# Side-chain edits in a nanobody modelled against Gll0240

The target is Gll0240 protein from *Gloeobacter*.

Target sequence: MSAANHRILCTALAAALSLAACGAPKYQPNNRTLPVSKAEYGERWPLAVQSGALDCPLPGAVVLKADGKTYALNGTAESTAKYQLVDGILTANPSGGKVDSQTKIALLQPLVDAGLQLCTD

Starting nanobody, numbered sequentially along the chain: DVQLVESGGGLVQPGGSLRLSCAASESTFSLYPVAWYRQGPGEQRELVAVILNERYKHYADSVKGRFTISRDNAKNMVYLLMSNLRPEDTAVYYCNRDKWAPWGQGTQVTVSS

Structure prediction before any mutation:
């Protein structure tokens, strides 16, 4: 229940000097990661890596940290241009080439759904 | 499958404002993040803003402080309020769940004197 005190304190501190905005909190990543694995997901596991950690570094951007790399799991994460493309680690893509977006959405949806929960506090 | 339709584009002078609308056809719209992208002449499509809900928003550095993304879940609408527009903001603007989902027609914004 500590989040409720933030708005009350903001109102009470309206006379405070230089803290410019007594406004609603802006998005902050919760810095939590979620371990995920092939053993846990079974046949729905879509990746050549055996495990990793999900993260939501920006609202709606889901990534997987695995083997020292960070992979974009959805289009929002890919559009930041900060992360590795997931295409090369999809088990359905033995050639390692580009995979069409609808196929990636279908394969990655269980991981993306879990990762989106990390985007909120 | 969510169908998103953009509207609200037009011609505006530098320093002006416009509000873009993103309309969804399905009631589950509120469960997903929505992003605005734009594509200028000869450029690749770039992320402009993302909203998960009113507490969780993100803006590209180029628009931060000038654009505001919001959503009205009762109307299945997402809005992009663009203020202090510059010629560099000229682009076709698209809303989408993310870059991998099918694209709509977009709405043209032209900032020119």
């Amino acid at each position: 229940m500590s989040a409720a005190n933030h708005r009350i304190l903001c109102t009470a501190l309206a006379a405070a000097l230089s803290l410019a905005a007594c406004g609603a909190p802006k998005y902050q990543p919760n810095n939590r990661t979620l371990p995920v694995s092939k053993a846990e997901y079974g046949e729905r596991w879509p990746l050549a890596v055996q495990s990793g950690a999900l993260d939501c570094p920006l609202p709606g951007a889901v990534v997987l940290k695995a083997d020292g790399k960070t992979y974009a799991l959805n289009g929002t994460a890919e559009s930041t241009a900060k992360y590795q493309l997931v295409d090369g680690i999809l088990t359905a893509n033995p050639s390692g080439g580009k995979v069409d977006s609808q196929t990636k959405i279908a394969l990655l949806q269980p991981l993306v759904d879990a990762g989106l929960q990390l985007c909120t506090d | 499958d969510v169908q998103l339709v953009e509207s609200g584009g037009g011609l505006v002078q530098p320093g002006g404002s416009l509000r873009l609308s993103c309309a969804a056809s399905e009631s589950t719209f509120s469960l997903y993040p929505v992003a605005w992208y734009r594509q200028g002449p000869g450029e690749q499509r770039e992320l402009v803003a993302v909203i998960l809900n009113e507490r969780y928003k993100h803006y590209a550095d180029s628009v931060k402080g000038r654009f505001t993304i919001s959503r009205d879940n009762a109307k299945n609408m997402v809005y992009l309020l663009m203020s202090n527009l510059r010629p560099e903001d000229t682009a076709v603007y698209y809303c989408n769940r993310d870059k991998w989902a099918p694209w709509g027609q977009g709405t043209q914004v032209t900032v020119s004197s």

Every structure and every outcome below was computed, not measured: each edit was judged on a predicted model of the complex and on how favorable its interface was scored.

## Round 1: tryptophan in place of Arg55, asparagine in place of Trp100

The first round changed Arg55 in the second binding loop (CDR2) and Trp100 in the third (CDR3). Honestly, the double mutant looked like a large step backward in the predictions, and the starting design remained the running best. Arg55 had only grazed target Pro25. Trp100 had lain against target Leu73, Asn74, Gly75, Glu78, Ser101, Lys104, Ile105 and Leu108, with a hydrogen bond to Glu78. The mutant's model was too uncertain to show replacement contacts. Asparagine is small and polar, so it probably could not fill the place of a large aromatic ring, though the Arg55 edit may have contributed.

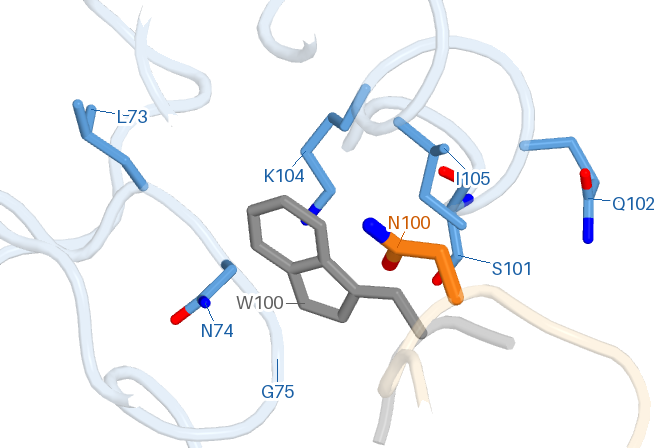
Asparagine (orange) in place of Trp100 (gray), laid onto the earlier design's pose, with target residues (blue) including Leu73, Gly75, Lys104 and Ile105. Only one of the repeated predictions is pictured each time, with dashes for its possible hydrogen bonds; the discussion ignores those that don't recur across predictions.

## Round 2: phenylalanine in place of Leu52, histidine in place of Lys57

Both edits fell in CDR2. Within the binder, the paired change was predicted to decrease affinity for the target by a wide margin, so neither edit was kept. Leu52 had rested against target Cys119, while Lys57 had made only slight contact with target Pro59. No reliable arrangement was predicted for the new side chains. Phenylalanine is also hydrophobic but bulkier than leucine, and its size may have been a poor fit; the round cannot separate that from the loss of Lys57.

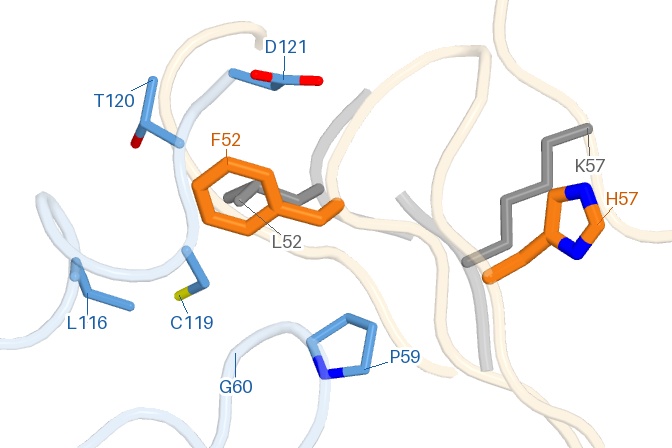
Phenylalanine in place of Leu52 and histidine in place of Lys57, with target residues including Pro59, Cys119 and Asp121.

## Round 3: serine in place of Thr28, tyrosine in place of His58

This round paired an edit in the first binding loop (CDR1), at Thr28, with one in CDR2, at His58. Affinity of the binder for the target following both edits, with the running best as reference, was predicted to be maintained. The design was not carried forward. Position 28 had no steady target contact before or after. His58 had touched target Leu58; Tyr58 kept that contact and added target Pro59. The larger aromatic side chain probably accounts for the extra reach, but the added contact brought no clear predicted gain here.

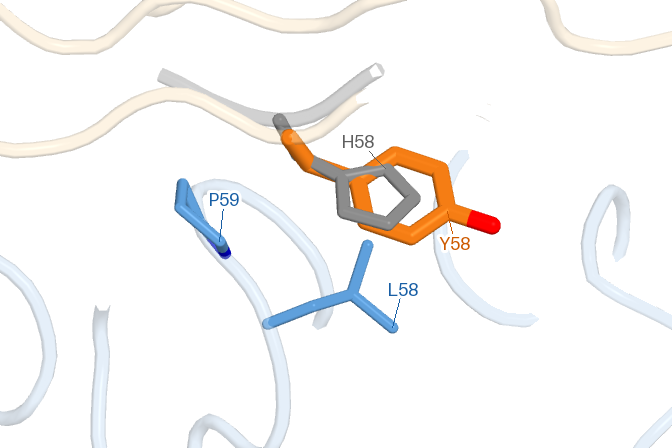
Tyrosine in place of His58, with target residues Leu58 and Pro59.

## Round 4: alanine in place of Pro33, glycine in place of Asp98, arginine in place of Lys99

One CDR1 edit was combined with two neighboring CDR3 edits. Honestly, the triple mutant looked like a large predicted step backward, and the running best stood. Pro33 had contacted target Gly60, and Asp98 had contacted target Asn74 and Gly75. Lys99 had sat against target Gly75 and Ser79 and formed a salt bridge with target Glu78. None of these contacts could be confirmed in the mutant's uncertain model. Arginine keeps the positive charge, so charge alone does not explain the result. Glycine did remove the whole side chain of Asp98, a plausible but unisolated cause.

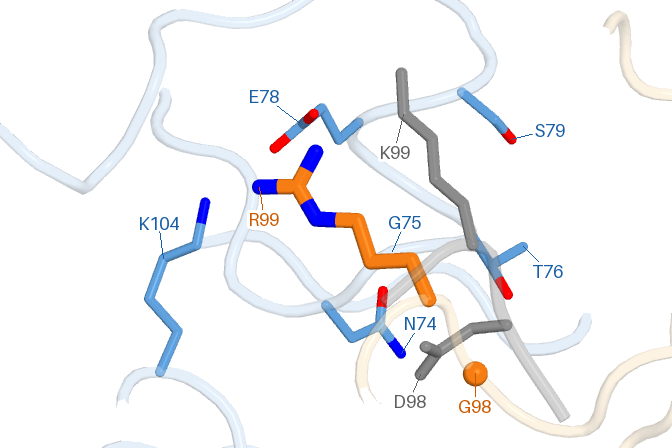
Arginine in place of Lys99 and glycine in place of Asp98, laid onto the earlier design's pose, with target residues including Gly75, Glu78 and Ser79.

## Round 5: methionine in place of Lys57, isoleucine in place of Lys99, glycine in place of Trp100

This set touched CDR2 once and CDR3 twice. Within the binder, the triple change was predicted to decrease affinity for the target greatly, and it was set aside. Lys57 had little contact to lose. Lys99 had its salt bridge with target Glu78, and Trp100 its broad contact with the target's helical surface and nearby loop. The model offered no dependable new contacts. Isoleucine cannot carry the lysine's charge and glycine has no side chain to replace the tryptophan, so both CDR3 edits probably hurt, in unknown proportion.

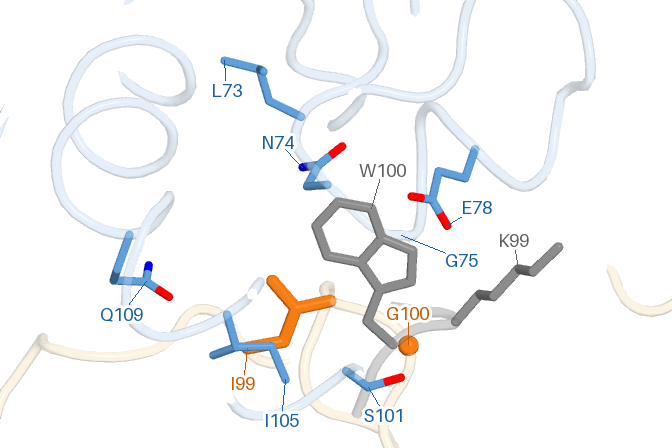
Glycine in place of Trp100 and isoleucine in place of Lys99, with target residues including Leu73, Glu78, Ser101 and Ile105.

## Round 6: asparagine in place of Tyr56, tyrosine in place of His58

Both edits lay in CDR2, and the second had already appeared in Round 3. Affinity of the binder for the target following the pair, with the running best as reference, was predicted to increase plainly. Both edits were carried forward. Tyr56 had touched target Tyr27 and Pro59; Asn56 kept Pro59 and made a hydrogen bond to the backbone of target Cys119. Tyr58 again touched target Leu58 and Pro59. Lys99 lost its contact with target Ser79. Because Tyr58 had brought no clear gain alongside the Thr28 edit, the polar Asn56 may have mattered more, though it was not tested alone.

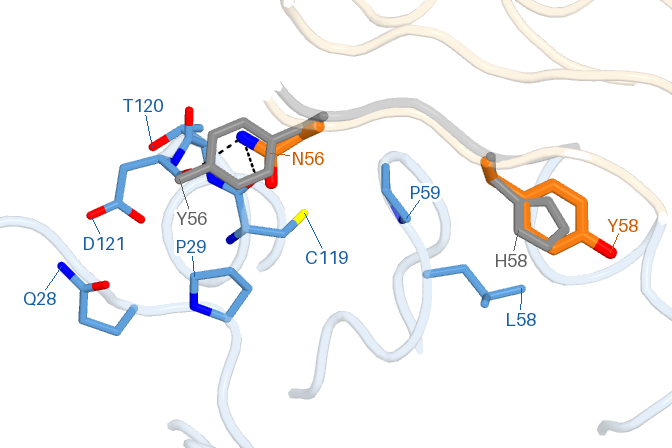
Asparagine in place of Tyr56 and tyrosine in place of His58, with target residues including Leu58, Pro59 and Cys119.

## Round 7: phenylalanine in place of Tyr58, asparagine in place of Asp98

This round altered the newly introduced Tyr58 in CDR2 and Asp98 in CDR3. Honestly, the double mutant looked like a large step backward by prediction, and the running best was unchanged. Tyr58 had covered target Leu58 and Pro59, and Asp98 had rested against target Gly75 and Thr76. The new contacts could not be read with confidence. Phenylalanine lacks tyrosine's hydroxyl and asparagine lacks aspartate's negative charge; either loss could have contributed.

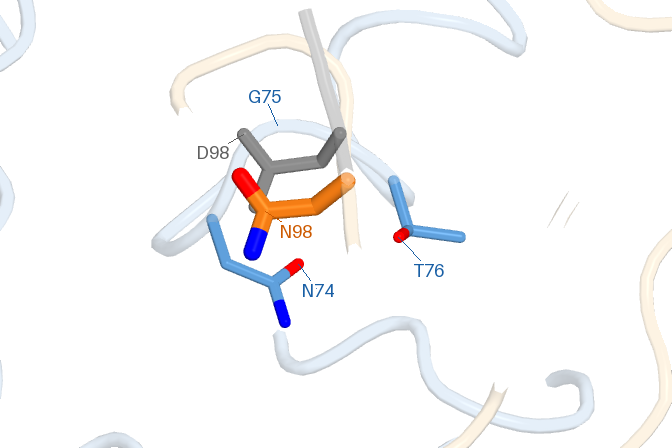
Asparagine in place of Asp98, with target residues Asn74, Gly75 and Thr76.

## Round 8: valine in place of Asn53, serine in place of Arg97

Asn53 is in CDR2 and Arg97 in CDR3. Within the binder, this change was predicted to decrease affinity for the target by a large amount, and it was dropped. The contacts do not explain so large a fall: Asn53 had only brushed target Thr120, and Arg97 had only brushed target Thr76. The mutant's binding arrangement was itself unclear.

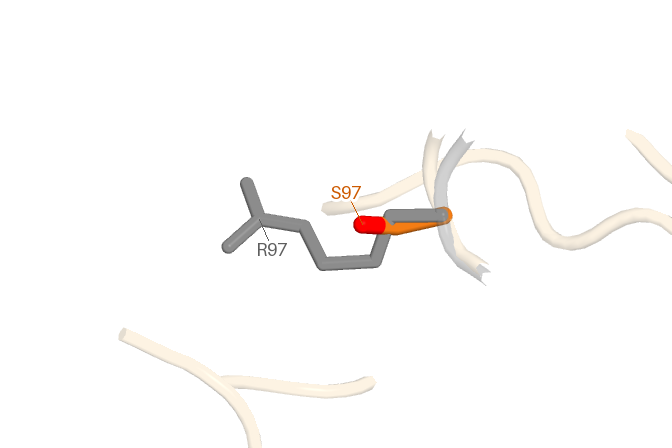
Serine in place of Arg97, laid onto the earlier design's pose, with no target residue close enough to be drawn.

## Round 9: glutamate in place of Leu31, asparagine in place of Val50

The edits were in CDR1 and CDR2 respectively. Affinity of the binder for the target following them, with the running best as reference, was predicted to decrease plainly, and neither was kept. Position 31 had no steady target contact in either form. Val50 had lightly touched target Pro59 and Thr76; Asn50 did the same and added a light touch on Gly60. Lys99 regained target Ser79, but Tyr37 in the framework lost a hydrogen bond to that same residue. A polar side chain at position 50 was probably a weaker partner for Pro59 than a hydrophobic one.

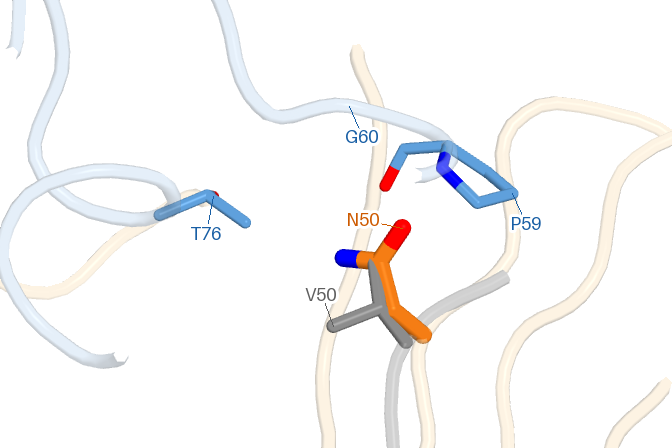
Asparagine in place of Val50, with target residues Pro59, Gly60 and Thr76.

## Round 10: aspartate in place of Asn56, leucine in place of Asp98

One edit was in CDR2, the other in CDR3. Honestly, the double mutant looked like a large predicted step backward, and the running best held. Asn56 had touched target Pro59 and hydrogen-bonded to the backbone of Cys119, while Asp98 had contacted target Gly75 and Thr76. No trustworthy contacts emerged for the replacements. The pair added a negative charge at position 56 and removed one at position 98; a hydrophobic leucine probably suited the latter site poorly, but the effects were not separated.

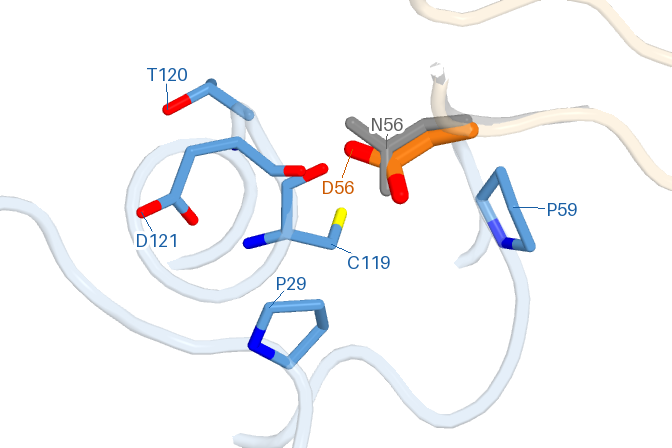
Aspartate in place of Asn56, laid onto the earlier design's pose, with target residues including Pro59, Cys119 and Asp121.

## Round 11: tryptophan in place of Leu31, proline in place of Asp98, glycine in place of Ala101

This round made one edit in CDR1 and two in CDR3. Within the binder, the triple change was predicted to decrease affinity for the target strongly, and it was not adopted. Leu31 had no steady target contact, and Ala101 only skimmed target Ile105. Asp98 had the most to lose, with its contacts to target Gly75 and Thr76. The mutant gave no clear view of what replaced them. Proline carries no charge and cannot mimic aspartate's polar side chain, a likely but unproven part of the decline.

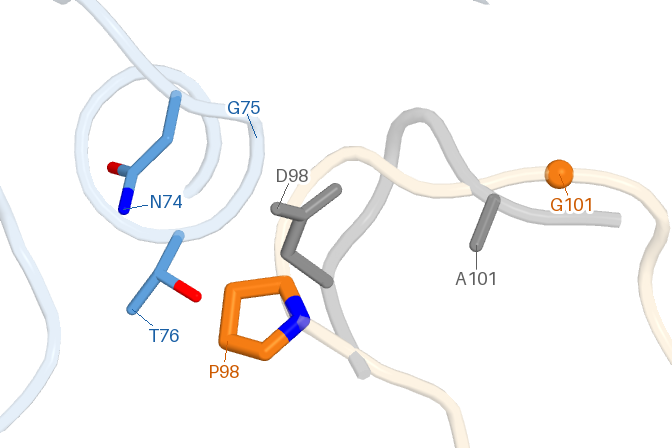
Proline in place of Asp98 and glycine in place of Ala101, laid onto the earlier design's pose, with target residues Asn74, Gly75 and Thr76.

## Round 12: isoleucine in place of Val50, serine in place of Asn53

Both edits were in CDR2. Affinity of the binder for the target following the pair, with the running best as reference, was predicted to increase plainly, and both were carried forward. Ile50 turned Val50's light touches on target Pro59 and Thr76 into fuller contact, probably because it is the larger hydrophobic side chain. Ser53 formed a hydrogen bond to target Asp121. Elsewhere, Leu47 reached target Thr80, Leu52 reached Pro59, and the backbone of Arg97 hydrogen-bonded to Thr76. Asn56 lost its hydrogen bond to Cys119, and Asp98 its contact with Thr76.

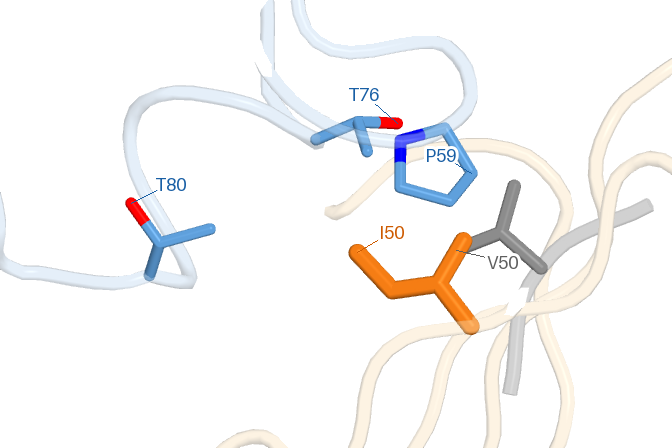
Isoleucine in place of Val50, with target residues Pro59, Thr76 and Thr80.

## Round 13: glutamate in place of Pro33, valine in place of Asn56, serine in place of Lys99

One edit was made in each binding loop. Honestly, the triple mutant looked like a large step backward in the predictions, and the running best remained. Here the new contacts were visible. Glu33 kept target Gly60 and gained contact and a hydrogen bond with Thr76; Val56 kept Pro59; and Arg55 gained a salt bridge with Asp121. Against that, Ser99 touched only target Gly75, with a hydrogen bond to its backbone. The salt bridge to Glu78 was gone, as were Leu47's contact with Thr80 and Ile50's with Thr76. Losing the lysine's charge probably outweighed the gains.

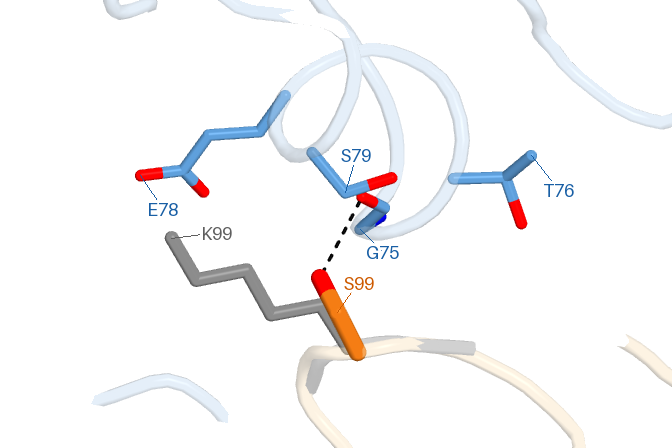
Serine in place of Lys99, with target residues Gly75, Thr76, Glu78 and Ser79.

## Round 14: glutamate in place of Pro33, glutamine in place of Tyr58, glutamine in place of Lys99

Again each binding loop received one edit. Within the binder, the triple change was predicted to decrease affinity for the target greatly, so none was retained. Pro33 had touched target Gly60, Tyr58 had covered target Leu58, Pro59 and Lys82, and Lys99 had held its salt bridge with Glu78. The altered complex could not be placed reliably. Glutamine is neither aromatic nor charged, so it probably replaced neither Tyr58 nor Lys99 well.

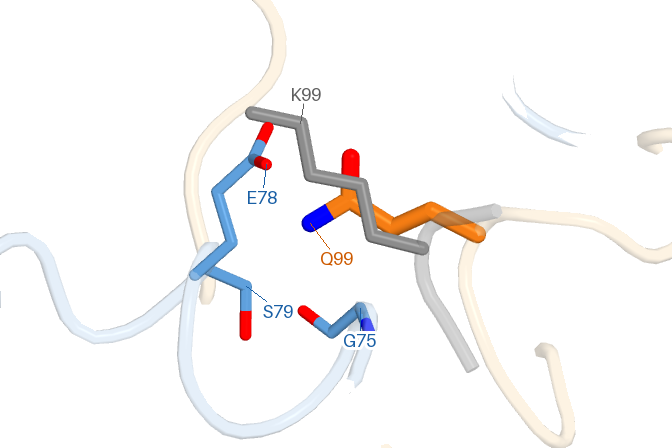
Glutamine in place of Lys99, laid onto the earlier design's pose, with target residues Gly75, Glu78 and Ser79.

## Round 15: proline in place of Ile50, isoleucine in place of Lys99

This round edited CDR2 and CDR3. Affinity of the binder for the target following both edits, with the running best as reference, was predicted to decrease greatly, and the running best was kept. Pro50 held target Pro59 but lost Thr76. Ile99 still touched Gly75, Glu78 and Ser79, yet without the salt bridge. Leu47 lost Ser79 and Thr80, and Leu52 lost Pro59, while Asn56 regained its hydrogen bond to the backbone of Cys119 and Asp98 regained Thr76. Contact with Glu78 without an opposite charge was probably not enough.

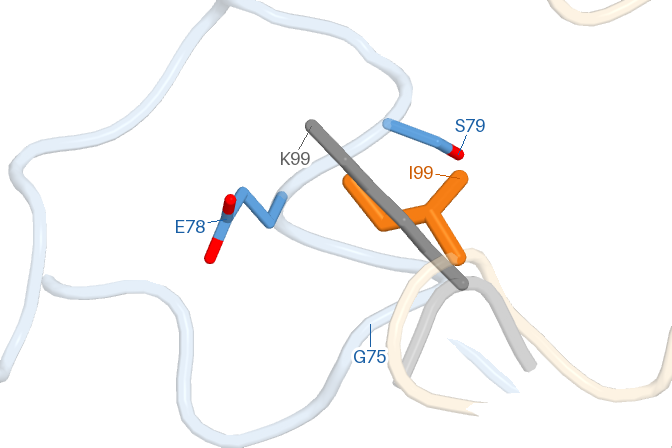
Isoleucine in place of Lys99, with target residues Gly75, Glu78 and Ser79.

## Round 16: leucine in place of Ile50, isoleucine in place of Asn56, threonine in place of Arg97

Two CDR2 edits were joined by one in CDR3. Honestly, the triple mutant looked like a large predicted step backward, and it was discarded. Leu50 kept target Thr76 but lost Pro59. Ile56 kept Pro59 and added Asp121. Thr97 only skimmed Thr76, without the backbone hydrogen bond seen at Arg97, and Leu52 lost Cys119. Leucine is as hydrophobic as isoleucine but differently shaped, so shape may matter at position 50; the three effects remain entangled.

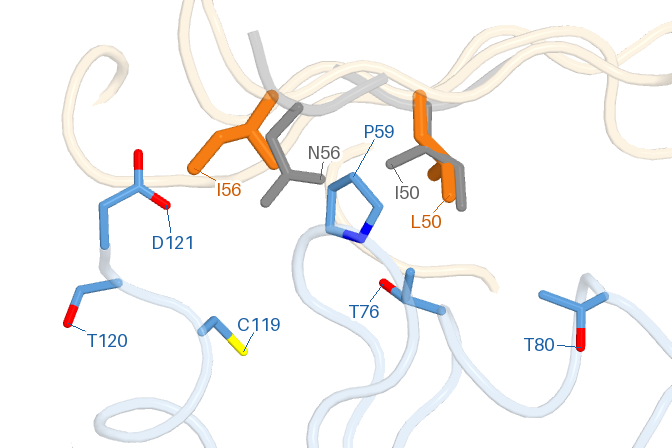
Isoleucine in place of Asn56 and leucine in place of Ile50, with target residues including Pro59, Thr76, Cys119 and Asp121.

## Round 17: serine in place of Leu31, histidine in place of Tyr32, leucine in place of Ala101

Two neighboring CDR1 edits were combined with one in CDR3. Within the binder, the triple change was predicted to increase affinity for the target plainly, and all three edits were carried forward. The contacts explain little of this. Positions 31 and 32 had no steady target contact before or after, and Leu101 gained only a light touch on target Ile105. That touch between hydrophobic side chains may have helped, but the gain cannot be assigned to any one edit.

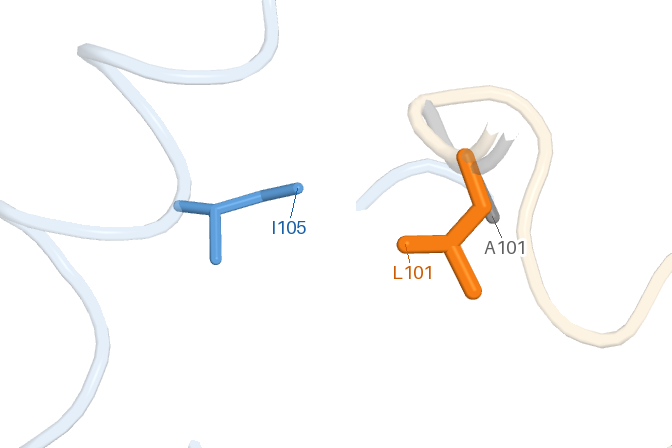
Leucine in place of Ala101, with target residue Ile105.

## Round 18: tyrosine in place of Lys57, phenylalanine in place of Tyr58

The last round changed two adjacent CDR2 residues. Affinity of the binder for the target following the pair, with the running best as reference, was predicted to decrease plainly, and neither edit was kept. Tyr57 touched target Pro59 as lightly as Lys57 had. Phe58 kept target Leu58 and Pro59 but lost Lys82, while Ile50 lost Thr76 and Leu52 lost Pro59. The missing hydroxyl on Phe58 may have cost the contact with Lys82.

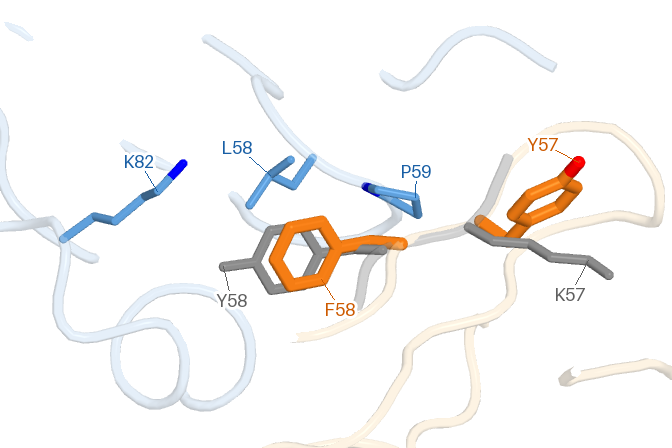
Phenylalanine in place of Tyr58 and tyrosine in place of Lys57, with target residues Leu58, Pro59 and Lys82.

## The overall best design

The design from Round 17 finished as the best, and was predicted to be far better than the starting nanobody. It carries Ser31, His32, Ile50, Ser53, Asn56, Tyr58 and Leu101.

Final sequence: DVQLVESGGGLVQPGGSLRLSCAASESTFSSHPVAWYRQGPGEQRELVAIILSERNKYYADSVKGRFTISRDNAKNMVYLLMSNLRPEDTAVYYCNRDKWLPWGQGTQVTVSS

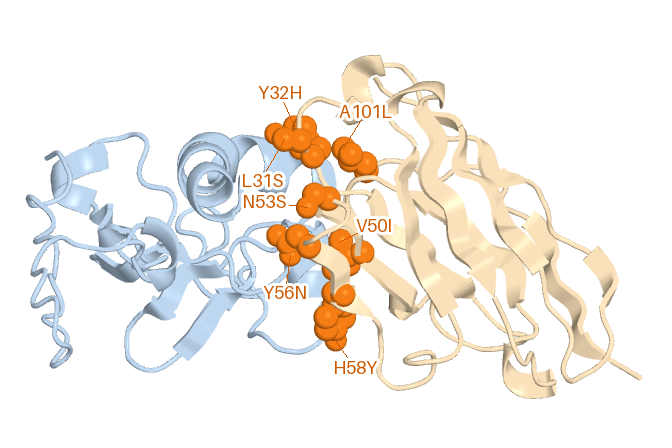
The whole final complex, with the target in pale blue, the binder in pale orange and the side chains that differ from the start as orange spheres.

## What this target wants from a binder

The predictions favor a CDR3 anchored by Trp100, Lys99 and Asp98. At position 100 they favor a large aromatic side chain spanning target Leu73 to Leu108; asparagine and glycine both accompanied large declines. At position 99 they favor lysine, paired with target Glu78. Serine, glutamine and isoleucine all came with large losses, and so did arginine, so a positive charge may be necessary without being sufficient. At position 98 they favor aspartate near Gly75 and Thr76 over glycine, asparagine, leucine or proline. Every one of these edits had companions, so the size of each effect is uncertain.

CDR2 supplies the second contact area, around target Pro59. The predictions favor isoleucine at position 50 over valine, asparagine, proline or leucine, and tyrosine at 58, where phenylalanine and glutamine fared worse in combination. At position 56 they favor asparagine; tyrosine was left behind in an improving round, and aspartate, valine and isoleucine appeared only in declining ones. Leu52 and, in CDR1, Pro33 are best kept, since the few replacements tried there all accompanied large declines.

Serine at 53 and leucine at 101 arrived in improving rounds, as did the CDR1 pair Ser31 and His32, whose benefit the contacts leave unexplained. Above all, the predictions advise against removing the CDR3 aromatic ring or the lysine facing Glu78, and against assuming that new contacts elsewhere will compensate.